# Mutations at the interface of an antibody Fv and a tail fiber assembly protein

The target was a tail fiber assembly protein from an unclassified Pseudoalteromonas.

Target sequence: MLLSGTLNGKKVCNIEASSDLITEVQKVELQKSVDRLCLRKKRNALISKYDWTQMPDAPLTQEQKVVWSEYRQALRDLPQQFEDIHDAVWPVAPNA

Starting Fv, numbered sequentially along each chain: VH: EVKLHQSGAELVNPGASVKISCKAPGYTFTDFFMEWVKQRPGHGLEWIGEIFPGDGDTNYNEKFKDKATFTADTSSNTAYMQLSSLTSDDSAVYYCAKSPFSYWGQGTTVTVSS VL: DIELTQSPSSMYASLGERVTITCKASQDIENQVNWFQQKPGKSPKTLIYHASILLDGVPSRFSGSGSGQDYSLIISSLEFEDMGIYYCLQSYGWPYTFGGGTKLELK

Backbone model:
Amino acid sequence: MLLSGTLNGKKVCNIEASSDLITEVQKVELQKSVDRLCLRKKRNALISKYDWTQMPDAPLTQEQKVVWSEYRQALRDLPQQFEDIHDAVWPVAPNA
Amino acid sequence: EVKLHQSGAELVNPGASVKISCKAPGYTFTDFFMEWVKQRPGHGLEWIGEIFPGDGDTNYNEKFKDKATFTADTSSNTAYMQLSSLTSDDSAVYYCAKSPFSYWGQGTTVTVSS
Amino acid sequence: DIELTQSPSSMYASLGERVTITCKASQDIENQVNWFQQKPGKSPKTLIYHASILLDGVPSRFSGSGSGQDYSLIISSLEFEDMGIYYCLQSYGWPYTFGGGTKLELK
Repeated sequence: MLLSGTLNGKKVCNIEASSDLITEVQKVELQKSVDRLCLRKKRNALISKYDWTQMPDAPLTQEQKVVWSEYRQALRDLPQQFEDIHDAVWPVAPNA
Repeated sequence: EVKLHQSGAELVNPGASVKISCKAPGYTFTDFFMEWVKQRPGHGLEWIGEIFPGDGDTNYNEKFKDKATFTADTSSNTAYMQLSSLTSDDSAVYYCAKSPFSYWGQGTTVTVSS
Repeated sequence: DIELTQSPSSMYASLGERVTITCKASQDIENQVNWFQQKPGKSPKTLIYHASILLDGVPSRFSGSGSGQDYSLIISSLEFEDMGIYYCLQSYGWPYTFGGGTKLELK
């Protein structure tokens, strides 16, 4: 299993979980940091993907723009709602 | 009207730091990423990274992760990029842009003396 | 990294001519592509975002098309003010990347 995250203030990526480079306590700390980083990266990518829906020029009705704005707000709030990524409930994109 | 205004040109010594500002009135500052871009003559355009002013979260191009640091001040609708440990390779024009790259700042020229 | 290949790298065109500039991505980028114009000594000016949406204030002679990996910027009838360098940009995946540019000059 490859891990990425923050360990002792340094970012680490793709370290093998069975590696002798880190202790068992450090592996648990690293996994928690990886979970939060991965959630934030996915959230950020989805917000960026749908920025166009918030532009005045977008070919959307005002009702559609509101629905997309609500989806984007749910994405912004997601990291604050879950301490464990395994409990996260991702909002569903409009027009899915 | 969205109009991004960047701080003025910088002439700096090698090894120093510089902090570029990007004032961003005319839209909800906290709802969109602010992008940062580097342009050098003959080297094209390079994405440095972005900040989400709503929660301060950042995404950096791996190439620039040890060079650039983003912050944002939501009370003044201003984004900042600090460039550290400057070398001649950092001499460039730097732009801020509102996601989805719809509006660009006027650019800030940084010149690192040789 | 997602590579964007612009064609041509430079071209000459006459006033009133239809101009097509292409941008090919190394993978599907789901219309997350922008087109920018840059004139010497000036900042970039966005023309098109999300592959085909014209930014307010941009002349209607500009249009964007494409999907998947293949995108185009079209100027239906070239004007003198359209000379400059045109870039594509993808915002599908990090790091975001730019095309190499297309220099458009009057014939």

All structures and binding effects here were computed rather than measured, and may be mistaken.

## From the arginine pair to M55

Trial 1 combined H:D57Y and H:S102D (H: and L: mark the heavy and light chains; target residues have no prefix). H:D57, in CDR-H2, formed salt bridges with R40 and R43 and a hydrogen bond to N44, while H:S102, in CDR-H3, lay against M55. The pair was predicted to impair binding severely, and no reliable pose emerged. Removing a charge from the arginines and placing one beside methionine could each have been costly.

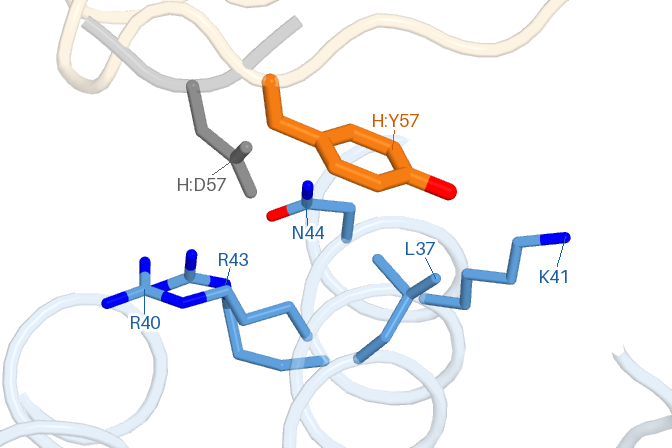
H:D57Y near L37, R40, K41, R43 and N44, with the old side chain gray, the new one orange and target residues blue. Here and below, any dashes link polar atoms that lie close in one sampled model; the text follows the consensus of the predictions, so the two can differ.

Trial 2 introduced H:S102A at the M55 contact and L:L55K in CDR-L2, where leucine had grazed M55 and D57. This variant was predicted to bind better and became the baseline, the best design so far. H:A102 still touched M55, now joined by H:Y103, and L:Y49 gained a hydrogen bond to the A58 backbone. Alanine plausibly suited the nonpolar methionine, and lysine the acidic D57, although it barely reached that residue.

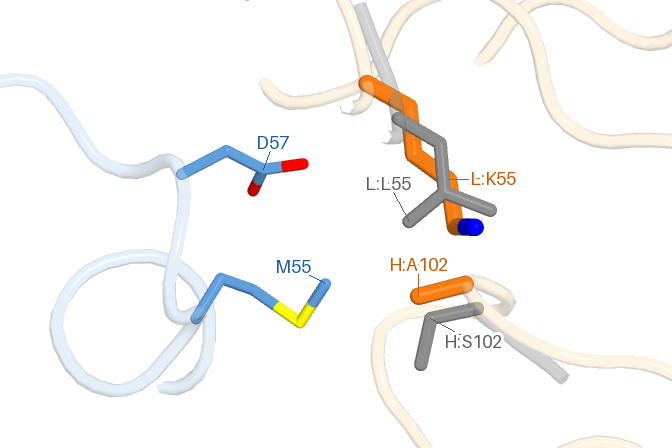
H:S102A and L:L55K beside M55 and D57.

In trial 3, H:F52Y altered a CDR-H2 ring resting on I47 and R76, while L:E30S and L:Q32N altered CDR-L1 residues that respectively paired with and lay along K49. Binding was predicted to worsen. Tyrosine kept the ring's contacts, but serine lost the salt bridge and asparagine scarcely reached K49, suggesting a looser hold on that lysine.

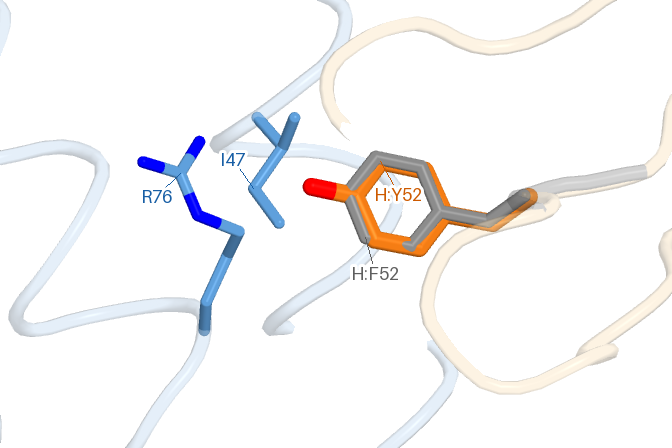
H:F52Y with I47 and R76.

Trial 4 paired H:P100A with L:L54F. The CDR-H3 proline sat against D51 and M55, and the leucine only brushed D57. These mutations were predicted to impair binding. H:A100 and H:Y103 lost M55, though H:F32 and H:S99 now touched it, and H:S99 lost its hydrogen bond to D51. Phenylalanine added no firm contact. Proline may have held the loop in a favorable shape.

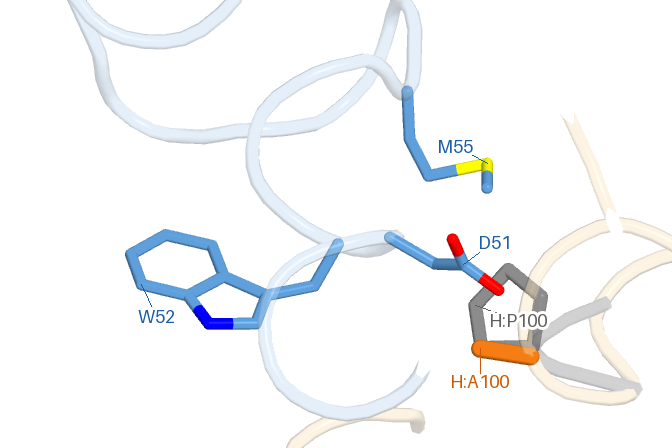
H:P100A with D51, W52 and M55.

## Around W52 and K49

Trial 5 made H:S99A, L:Y49H and L:I53L. H:S99 hydrogen-bonded to D51, and L:I53 touched W52 and P59. The framework residue L:Y49 covered W52, M55 and D57, hydrogen-bonding to D57 and the A58 backbone. Together the mutations were predicted to improve binding, and all were carried forward. Histidine kept the tyrosine's contacts except the A58 bond, leucine matched isoleucine, and alanine gave up the D51 bond. Farther away, H:D57 engaged R40 more closely, but the local contacts did not explain the gain.

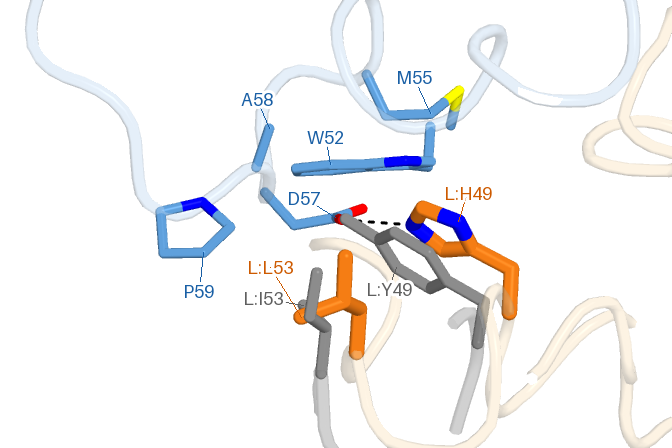
L:Y49H and L:I53L with W52, M55, D57, A58 and P59.

Trial 6 combined the reversion L:H49Y, at that same site, with H:F33H and L:Y96G. H:F33 lay on N44 and I47, and L:Y96, in CDR-L3, hydrogen-bonded to S48. The variant was predicted to bind worse. Although the A58 bond returned, the I47 and S48 contacts disappeared, and L:W94 lost K41 and N44. Reduced coverage of this helix was a plausible cause.

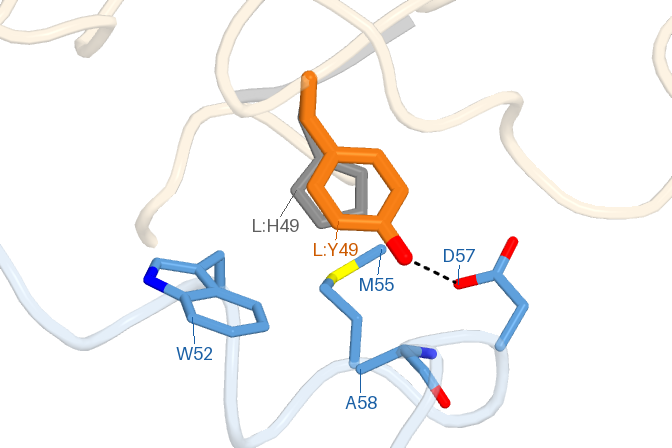
L:H49Y with W52, M55, D57 and A58.

In trial 7, H:K98D reversed a charge at the fringe of M55, and L:H50W enlarged a ring resting on W52. Binding was predicted to be far worse, with no dependable pose. Tryptophan may have crowded W52, or aspartate may have disturbed the base of CDR-H3.

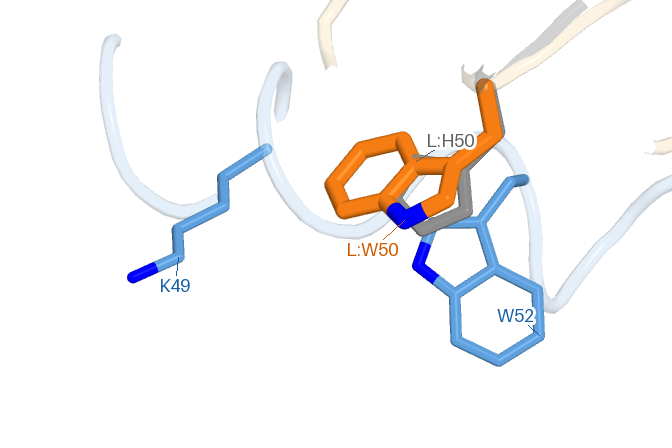
L:H50W near K49 and W52, superimposed on the baseline pose.

Trial 8 applied L:E30S and L:Q32N without a heavy-chain mutation, again replacing the salt bridge and packing partners of K49. They were predicted to impair binding greatly, and the complex could not be modelled with confidence. The pair was thus unfavorable without H:F52Y, perhaps because both side chains were too short to hold K49.

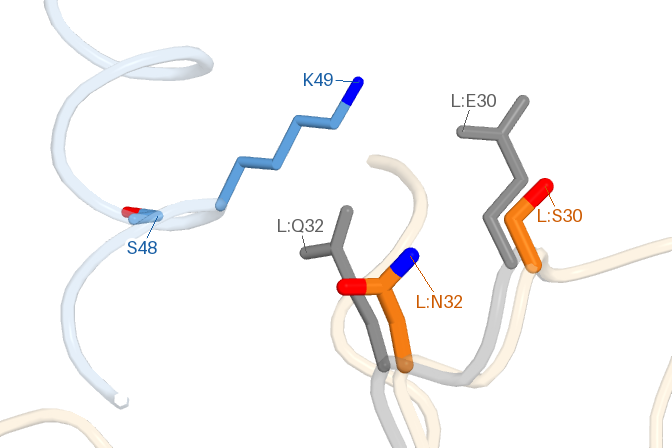
L:Q32N and L:E30S near S48 and K49, superimposed on the baseline pose.

## CDR-H1 and the surrounding loops

Trial 9 comprised H:F32Y, L:D56P and L:Y96W. H:F32 rested on Q54, L:D56 lightly touched D57, and L:Y96 supplied the S48 hydrogen bond. The design was predicted to bind much worse and gave no trustworthy pose. Loss of the tyrosine hydroxyl at S48, added bulk or a constrained CDR-L2 backbone might each have contributed.

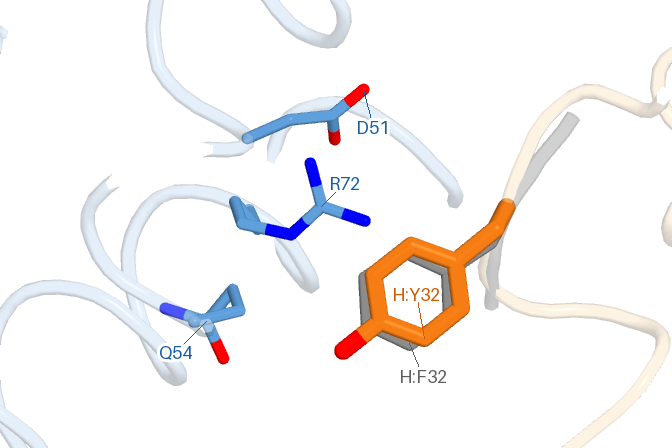
H:F32Y with D51, Q54 and R72.

Trial 10 brought together H:D31P, H:F32L and H:F52W. H:D31 formed a salt bridge with R76 and a backbone hydrogen bond to R72, H:F32 touched Q54, and H:F52 met I47 and R76. These mutations were predicted to impair binding sharply. Proline kept the R72 bond but lost R76, leucine added D51, and tryptophan retained the old contacts. The pose shifted, and H:D55 lost its salt bridge to R43, so weaker charge pairing probably outweighed the new contacts.

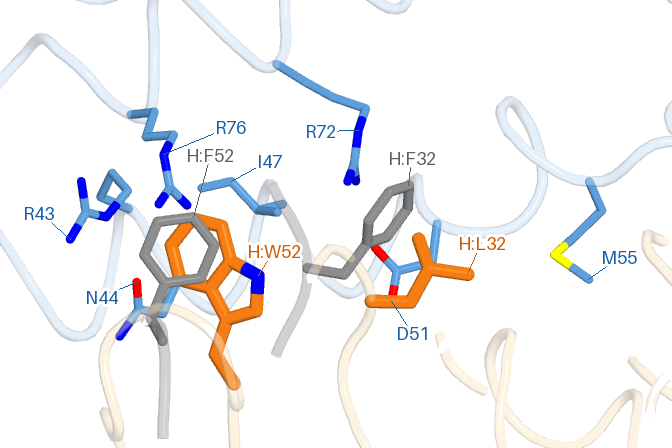
H:F52W and H:F32L with R43, N44, I47, D51, M55, R72 and R76.

In trial 11, H:Y103V replaced a ring touching M55, and L:L53F replaced the leucine against W52 and P59. The variant was predicted to bind worse. Valine no longer reached the target and phenylalanine found no new partners, making poorer coverage of M55 a possible explanation.

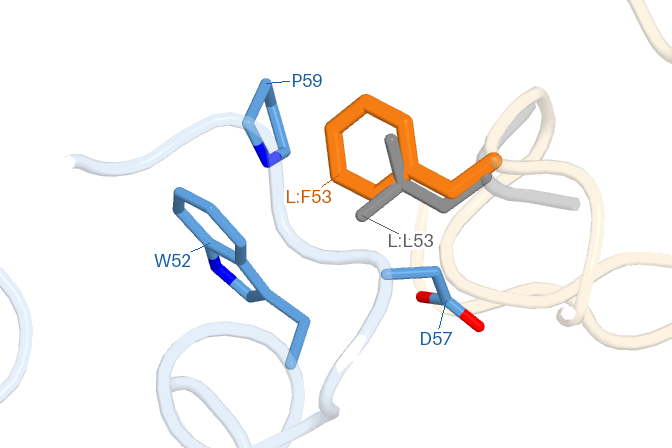
L:L53F with W52, D57 and P59.

Trial 12 neutralized two aspartates through H:D31T and H:D55N, whose salt bridges had been to R76 and R43, respectively. Binding was predicted to be much worse, and no reliable pose was found. Because asparagine closely resembles aspartate in shape and threonine is also small, lost charge was the likeliest reason.

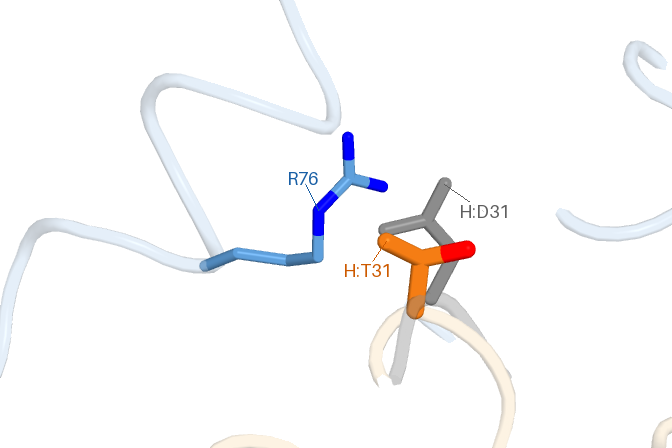
H:D31T near R76, superimposed on the baseline pose.

## CDR-L2 and the I47 surface

Trial 13 joined the reversion L:L53I, beside W52 and P59, with L:Y92F, at a position lacking stable target contact. Binding was predicted to remain about the same, and the baseline was kept. Isoleucine added D57 and phenylalanine reached N8, while H:D57 lost its salt bridge to R40. Either aliphatic residue seemed adequate at L:53, suggesting that the gain in trial 5 arose from the other mutations.

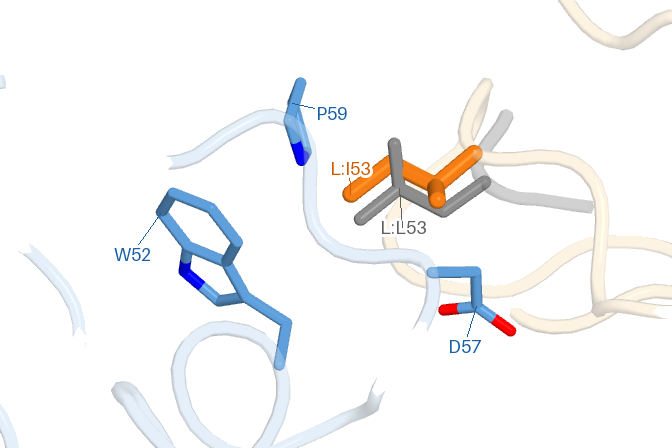
L:L53I with W52, D57 and P59.

Trial 14 shortened the I47 and R76 contact through H:F52L and the salt-bridge partner of K49 through L:E30D. The pair was predicted to improve binding and became the baseline. Both new residues touched the target only lightly, and H:D57 lost its R40 salt bridge, but H:D31 gained a backbone hydrogen bond to R76. The smaller leucine may have let R76 settle against CDR-H1. The K49 salt bridge appeared dispensable here, pointing to L:Q32N or the lost negative charge in trials 3 and 8.

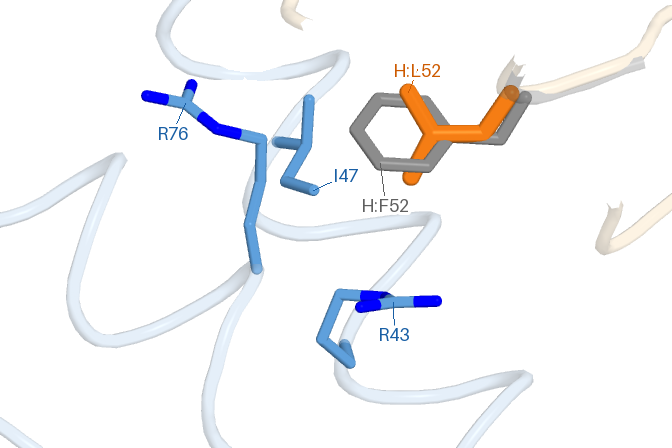
H:F52L with R43, I47 and R76.

Trial 15 tested H:F33T, at the ring on N44 and I47, with L:K55D, at the lysine bordering M55 and D57. This design was predicted to bind far worse. Threonine made no lasting contact, aspartate put a like charge near D57, and L:H49 no longer packed against D57. Lost hydrophobic contact and repulsion probably both contributed.

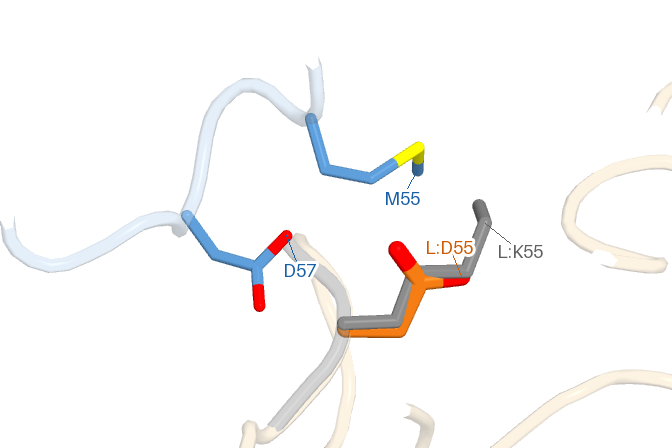
L:K55D with M55 and D57.

## The interface as a whole

The best design came from trial 14 and carried H:F52L, H:S99A, H:S102A, L:E30D, L:Y49H, L:I53L and L:L55K. It was predicted to bind far better than the starting Fv, with a confidently modelled interface.

Its sequence was: VH: EVKLHQSGAELVNPGASVKISCKAPGYTFTDFFMEWVKQRPGHGLEWIGEILPGDGDTNYNEKFKDKATFTADTSSNTAYMQLSSLTSDDSAVYYCAKAPFAYWGQGTTVTVSS VL: DIELTQSPSSMYASLGERVTITCKASQDIDNQVNWFQQKPGKSPKTLIHHASLLKDGVPSRFSGSGSGQDYSLIISSLEFEDMGIYYCLQSYGWPYTFGGGTKLELK

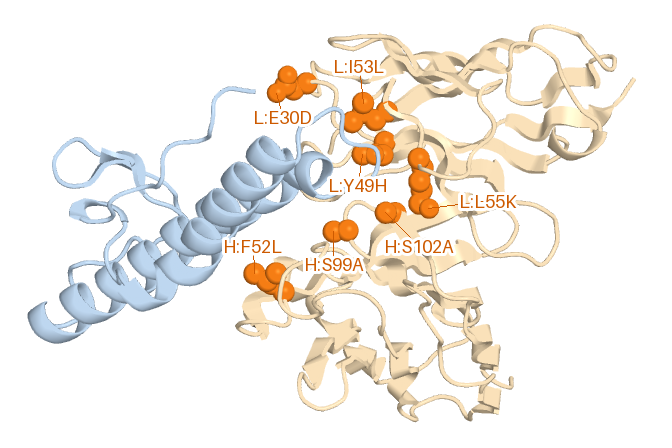
The final complex, with the target pale blue, the binder pale orange and side chains differing from the start as orange spheres.

Because mutations were tested in groups, individual preferences remained inferences. The predictions favored aspartates at H:31, H:55 and H:57, facing R76, R43 and R40. Along the helix from K41 to K49, they favored phenylalanine at H:33, tryptophan at L:94, a hydrogen-bonding tyrosine at L:96 and the reach of glutamine at L:32. Leucine at H:52 and aspartate at L:30 sufficed.

Around M55, the preferred surface was largely nonpolar, with proline at H:100, alanine at H:99 and H:102, and tyrosine at H:103, while H:F32 covered neighboring Q54. The W52 and P59 patch suited histidines at L:49 and L:50 and an aliphatic residue at L:53, with lysine at L:55 near D57.

The predictions argued against neutralizing the arginine-facing aspartates, shrinking H:F33, replacing L:Y96, adding bulk against W52, or introducing further acidic residues beside M55 and D57.